User: The target is a bacterial transposase IS3/IS911 family protein: MAKKLSTEEKMAIILEGLRREKSVSQICREHGISQAQYYKWRDRFLEGAKEGLENGKKSRVKQLEEKIEELQKVIGKQTIVIETLKKTVVHPGNGK
The starting design is a 93-residue minibinder: SELLKDAKEALEMSKEDLKNFPPDDSIGKFFKFLIEKLEENIKALEDPNISEEERANTLETLLNVLPFIIILAKDEKTKQAAMKAAEAVKAAQ

Computed backbone of the complex, before any changes:
Amino acid sequence: MAKKLSTEEKMAIILEGLRREKSVSQICREHGISQAQYYKWRDRFLEGAKEGLENGKKSRVKQLEEKIEELQKVIGKQTIVIETLKKTVVHPGNGK
Amino acid sequence: SELLKDAKEALEMSKEDLKNFPPDDSIGKFFKFLIEKLEENIKALEDPNISEEERANTLETLLNVLPFIIILAKDEKTKQAAMKAAEAVKAAQ
């Protein structure tokens, strides 16, 4: 049966390696995962931790607000471009 | 105060311990980031005009940062300094 690990189980495995109480090789053997898989999980975890710490206690909410604002700017630009193209296509030569 | 003294000691030890990490190591890069957040929040606590809300947020950030420093530090002195700082932050909350 292929090993299916919850997020919590993956975090526990990552933390075993970060604490350096066991080698990554030993951890991988014990949990039936490859070292490549372990390092992929670890690096993703560290990046997520960095993002969570970037803006203090309210950092997750603030990060989501910033991402929402960034997406809204992209959508707004696309909407403006679409409206401009519709105006040009439907009424070519209106201003000319 | 005892909180600032303990936090600054943890910062100093962490900066020295960073030298024990290989160059371009992903753990070392994250540890450097933790040091930066620790330093930023110590500076915030040194501001005599810090608001009650900002102080509470700063203390919470320190409690999120210091456990990572404790886990990742290679030098036992760094681990002990970070643990002492974490206890001081909890007491100040």
Where does it sit?

Advisor: On a mostly helical site, where the target's hydrophobic L18, F45, L46, A49 and L53 lie among charged residues such as R19, R20, R42, K50 and E54. The binder faces it mainly with helices 2 and 3. Every structure and binding outcome here is computed, not measured.

User: Each round is compared with the incumbent, the best design so far. Does K37D reduce the binder's predicted affinity?

Advisor: Yes, it reduces predicted affinity, so the starting design stays. In helix 2, the binder's K37 rests against the target's E54. Aspartate instead forms a salt bridge with the target's K57, as does the binder's E40, and the binder shifts. New salt bridges need not mean a better interface.

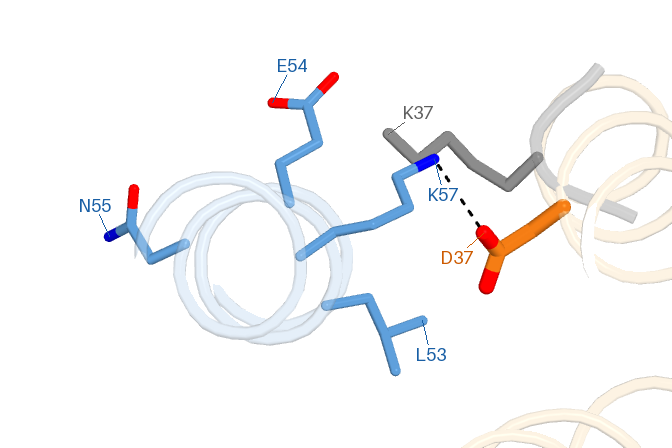
K37D near the target's L53, E54 and K57, with the old side chain gray, the new one orange and target residues blue. Dashes in these pictures mark polar contacts in a single prediction; only those that persist from model to model count as bonds in the text.

User: Is I71V+L72M expected to bind less well than the incumbent?

Advisor: No, comparable binding is predicted, and neither mutation is kept. The binder moves, but in helix 3, V71 still meets the target's L18 and R19, while M72 retains the contact with L18 and the backbone hydrogen bond to R20. These hydrophobic replacements appear to do the same jobs.

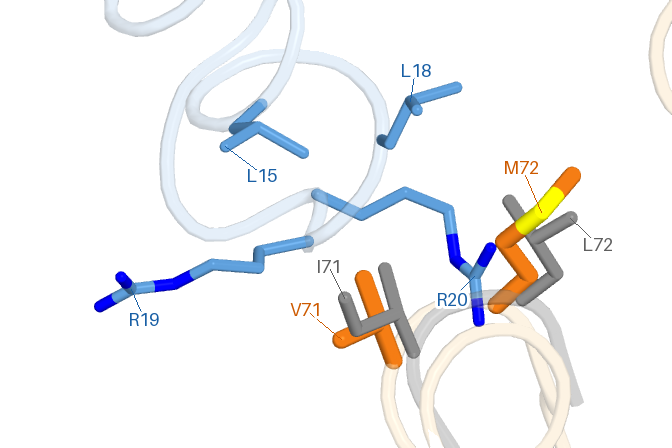
I71V+L72M beside the target's L18, R19 and R20.

User: Is the F33L version predicted to be a better binder than the incumbent?

Advisor: No, it is predicted to be far poorer. The binder's F33, in helix 2, lies against the target's K50, L53 and E54; with leucine, no reliable placement emerges. Leucine is also hydrophobic, so the ring's size or flat face probably matters.

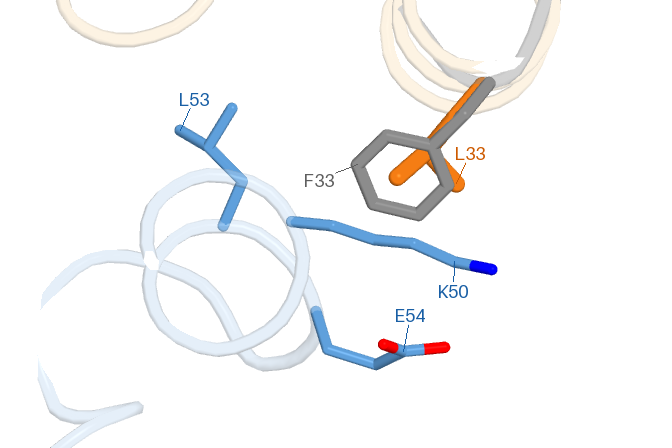
F33L laid onto the incumbent's pose, by the target's K50, L53 and E54.

User: Predict the consequence of F30R+E60S for target engagement.

Advisor: Much weaker engagement is expected, with the binding position left uncertain. The binder's F30, in helix 2, covers the target's L46, A49 and K50, whereas its E60, in helix 3, has no consistent partner. Putting a charge on that largely nonpolar patch is the likelier problem, though the pair cannot be separated.

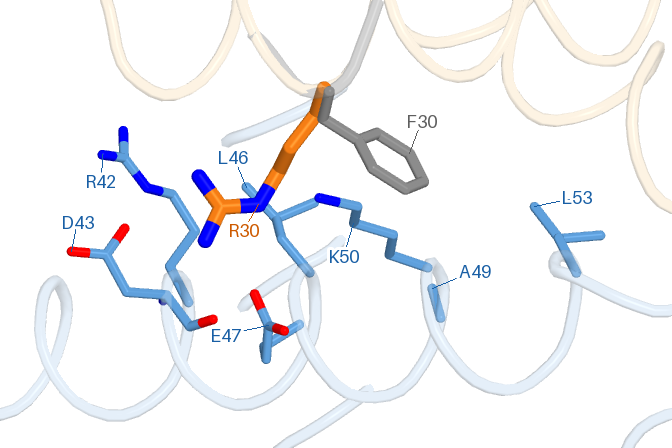
F30R superimposed on the incumbent's pose, near the target's L46, A49 and K50.

User: Does F68I reduce modelled affinity?

Advisor: Yes, predicted affinity falls sharply. From helix 3, the binder's F68 presses against the target's F45, A49 and L53, and the isoleucine variant cannot be placed with confidence. A shorter, branched side chain may be unable to span this hydrophobic patch.

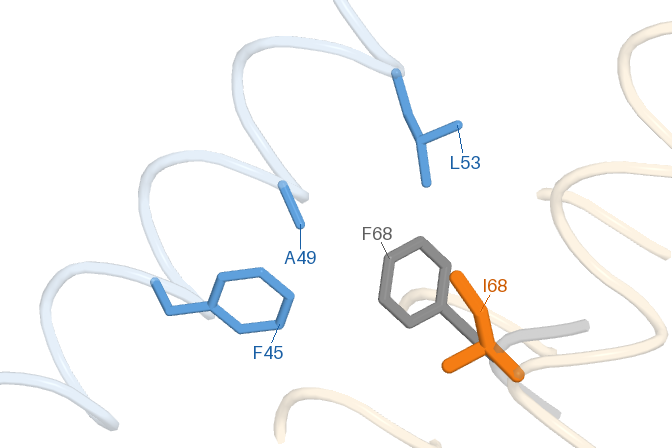
F68I with the target's F45, A49 and L53.

User: Would I27V+L72S be expected to bind less well than the incumbent?

Advisor: No, better binding is expected, and this becomes the incumbent. In helix 2, V27 keeps isoleucine's contacts with the target's L18 and R42. The binder's S72 gives up leucine's contact with the target's L18 but holds the backbone hydrogen bond to R20. The binder resettles, bringing its K74 against that arginine. Smaller side chains may permit a better fit, but neither mutation can take the credit alone.

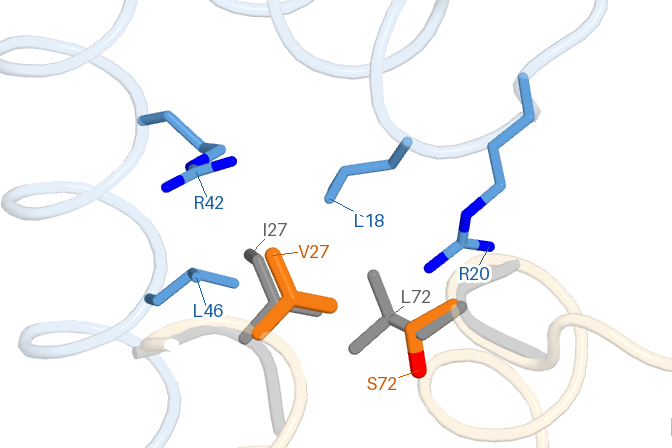
I27V+L72S by the target's L18, R20 and R42, with the old binder laid onto the new pose.

User: Is the K37A version better than this new incumbent?

Advisor: No, it is predicted to be a far poorer binder, with no dependable pose. The binder's K37 now only grazes the target's L53 and E54, so its contacts do not explain so large a loss.

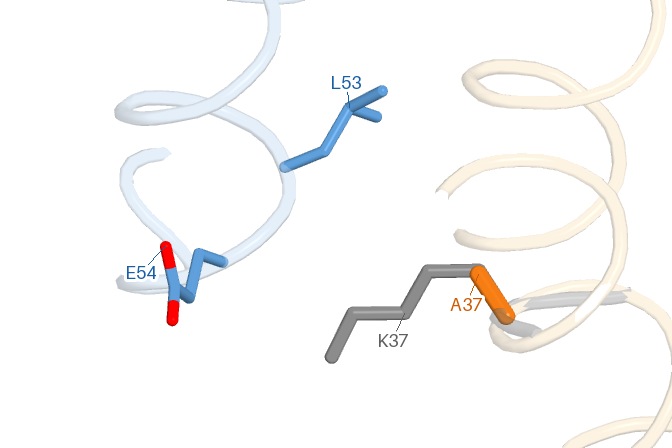
K37A overlaid on the incumbent's pose, beside the target's L53 and E54.

User: Predict what K74F does to engagement.

Advisor: Stronger engagement is predicted, and K74F joins I27V+L72S in the incumbent. The binder's K74, in a loop, touches the target's R20, placing like charges close together. Phenylalanine keeps the contact without the charge. Relief of repulsion is a plausible reason, and aromatic rings also pair well with arginine.

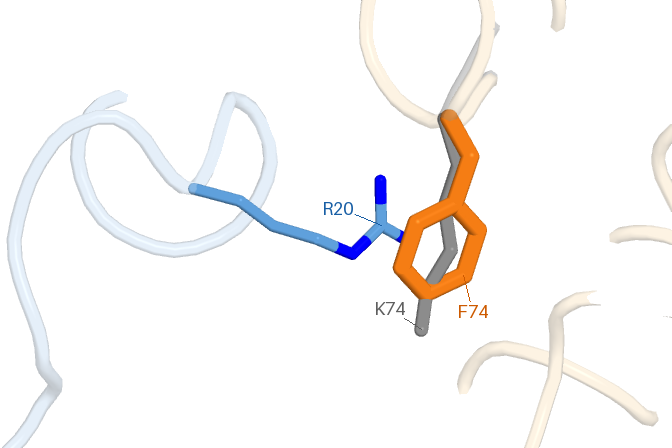
K74F beside the target's R20, with the old binder laid onto the new pose.

User: Does K37D reduce predicted affinity in this background?

Advisor: Yes, modelled affinity drops again. Where lysine brushes the target's L53, aspartate packs against its K57 and forms a salt bridge. The binder shifts, its E60 losing the target's K58 and its N64 losing the target's V61. The new pairing may favor a less suitable pose.

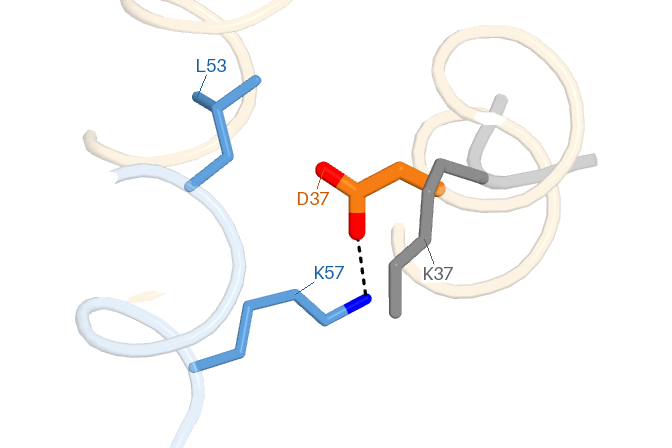
K37D with the target's L53 and K57.

User: Would F33W+F74K be expected to bind less well?

Advisor: Yes, weaker binding is predicted. Tryptophan keeps phenylalanine's contacts with the target's K50, L53 and E54. However, the binder's K74 and K79 both bring positive charge near the target's R20, and its E60 and K90 lose salt bridges to the target's K58 and E69. Undoing K74F could account for the decline, so tryptophan's own effect is unresolved.

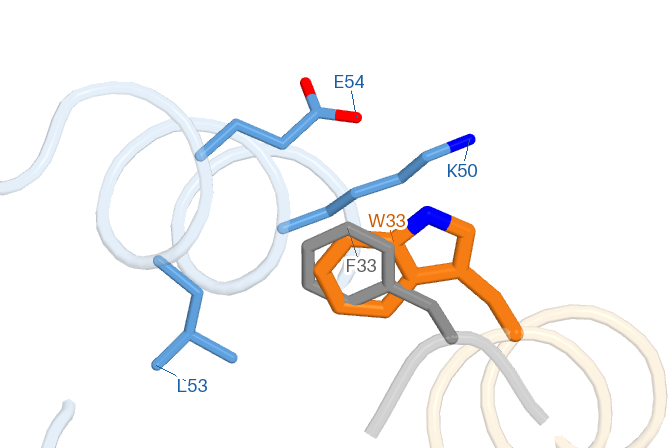
F33W against the target's K50, L53 and E54.

User: Is the F68V version modelled as a better binder?

Advisor: No, it is predicted to be much poorer. The incumbent's F68 reaches the target's F45, A49, L53, L64 and I68, while valine holds no lasting contact. The binder moves, and the salt bridges from its E60 and K90 disappear. Valine seems too short for this patch.

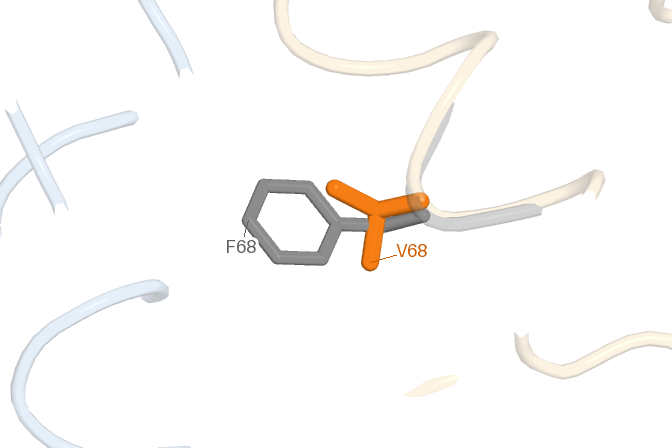
F68V with the old binder laid onto the new pose and no target residue near enough to draw.

User: Predict the consequence of F68R+F74L.

Advisor: Far weaker engagement is expected, without a trustworthy pose. The binder loses both the ring on the hydrophobic patch around the target's F45 and the ring against the target's R20. This round alone cannot apportion the damage.

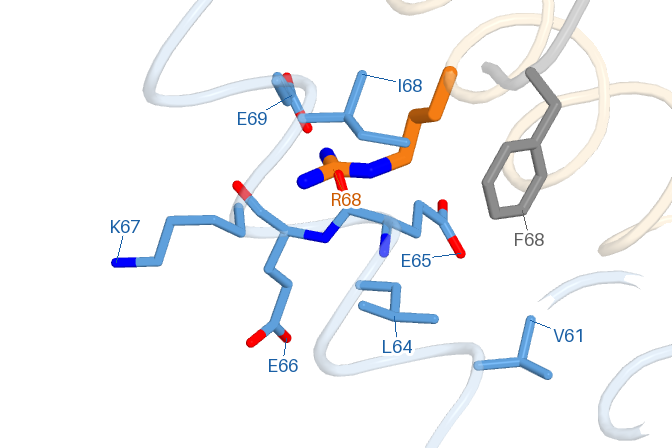
F68R laid onto the incumbent's pose, near the target's L64, E65 and I68.

User: Does E60Q reduce computed affinity?

Advisor: No, predicted affinity stays about the same, and the incumbent stands. Neutral glutamine loses glutamate's packing and salt bridge with the target's K58. The binder's N64 and K90 also part from the target's V61 and E69. These contacts therefore look dispensable, which cautions against blaming earlier declines on their loss.

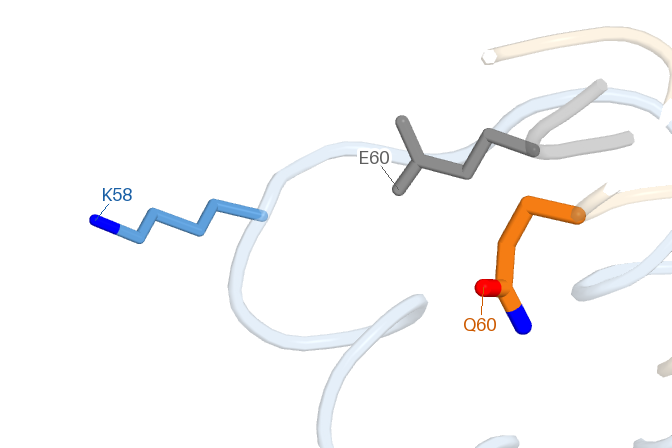
E60Q near the target's K58.

User: Is F68M expected to bind less well?

Advisor: Yes, weaker binding is predicted. Of phenylalanine's partners on the target, methionine retains only F45. The binder shifts, and its E60 and N64 lose their contacts. The decline is milder than with valine, perhaps because a long, flexible hydrophobic chain partly substitutes for the ring.

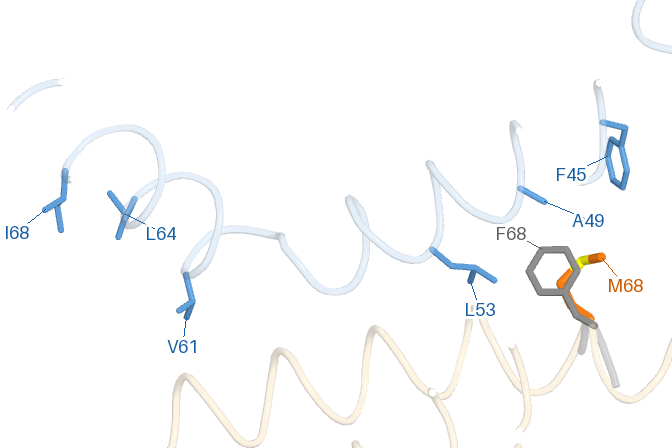
F68M among the target's F45, A49, L53, L64 and I68.

User: Is the L34F version better than the incumbent?

Advisor: No, its computed binding is far poorer, and its placement is uncertain. The binder's L34, in helix 2, scarcely reaches the target's L53, so lost contact explains little. A bulkier ring might disturb the binder's own packing.

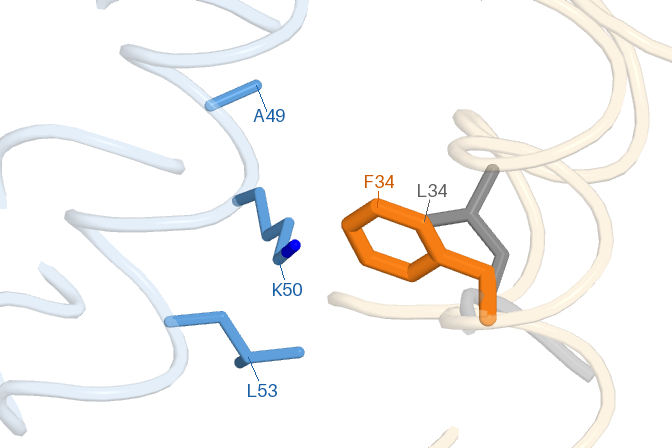
L34F near the target's A49, K50 and L53.

User: Predict the effect of F68R alone.

Advisor: Much weaker engagement is predicted. No convincing pose emerges even with the binder's F74 intact, so this mutation suffices for a large loss. Charged arginine presumably suits the target's F45, A49, L53, L64 and I68 much less than phenylalanine does.

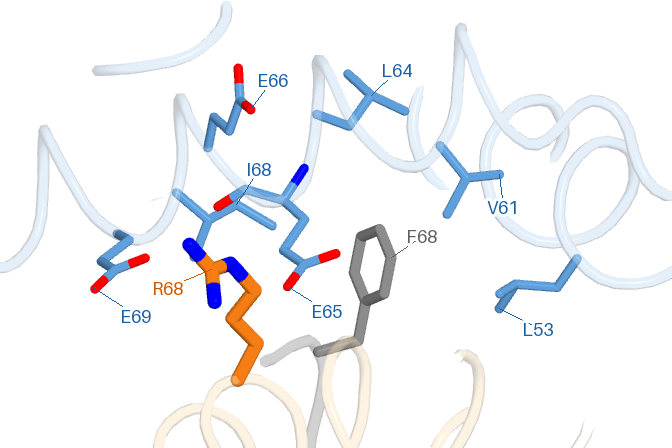
F68R superimposed on the incumbent's pose, by the target's L53, L64 and I68.

User: Does T61V+S72M reduce modelled affinity?

Advisor: No, predicted affinity is roughly unchanged, and neither mutation is kept. The binder's position 61, in helix 3, has no regular partner either way. Its M72 adds contact with the target's L18 and preserves the backbone hydrogen bond to R20. As the binder moves, its F68 gains the target's L85, while its E60 and N64 lose their partners. The extra hydrophobic contact brings no evident net benefit.

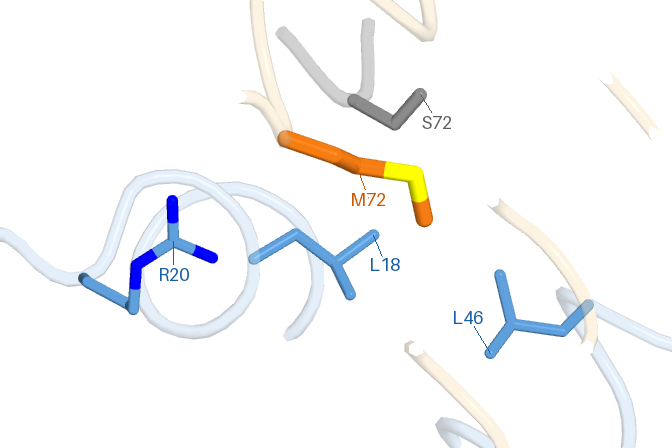
S72M beside the target's L18, R20 and L46.

User: Would I70T be expected to bind less well?

Advisor: No, comparable binding is expected, so the incumbent remains. The binder's I70, in helix 3, leans on the target's Q72. Smaller, polar threonine loses that contact, and the binder's F68 loses the target's L64. Neither contact appears essential.

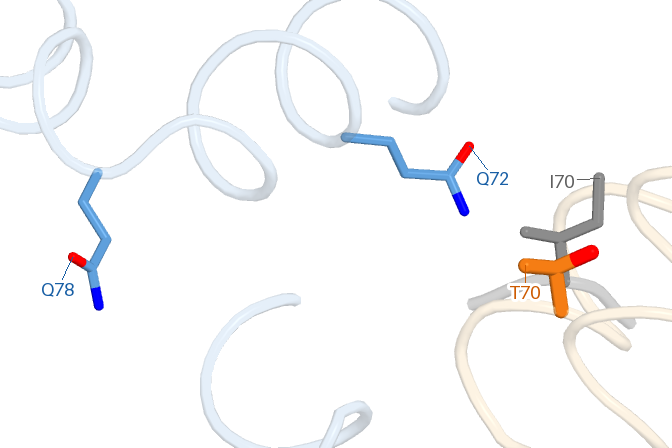
I70T near the target's Q72 and Q78.

User: Which design is best overall?

Advisor: The one carrying I27V+L72S+K74F, which has a confidently modelled interface and is predicted to bind far better than the start: SELLKDAKEALEMSKEDLKNFPPDDSVGKFFKFLIEKLEENIKALEDPNISEEERANTLETLLNVLPFIIISAFDEKTKQAAMKAAEAVKAAQ

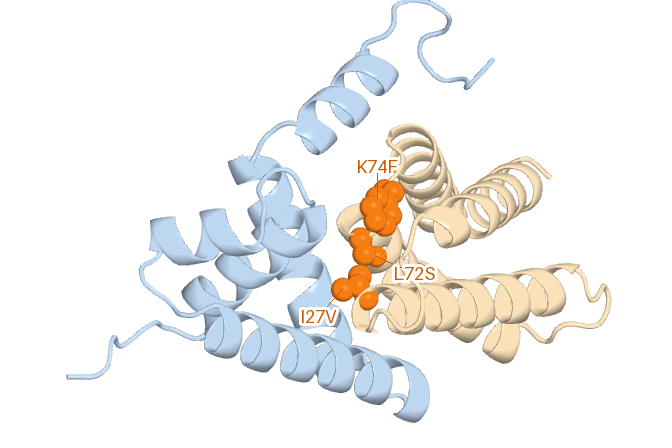
The whole final complex, with the target pale blue, the binder pale orange and the side chains from I27V+L72S+K74F as orange spheres.

User: What does this target want from a binder?

Advisor: The predictions favor aromatic rings on its hydrophobic helical surface: the binder's F68 against the target's F45, A49 and L53, and its F33 against K50, L53 and E54. The binder's F30 probably belongs with them, though that evidence comes from paired mutations.

Beside the target's R20, they favor phenylalanine over lysine at binder position 74, with backbone hydrogen bonds from positions 72 and 73. The smaller V27 and S72 are favored as a pair, although position 72 also accommodates methionine. Binder positions 60, 61, 70 and 71 tolerate the replacements tried.

The predictions argue against aliphatic or charged replacements for the binder's F68, leucine at 33, phenylalanine at 34, and aspartate or alanine in place of K37. Overall, they favor preserving aromatic packing and avoiding positive charge near the target's R20 over adding salt bridges.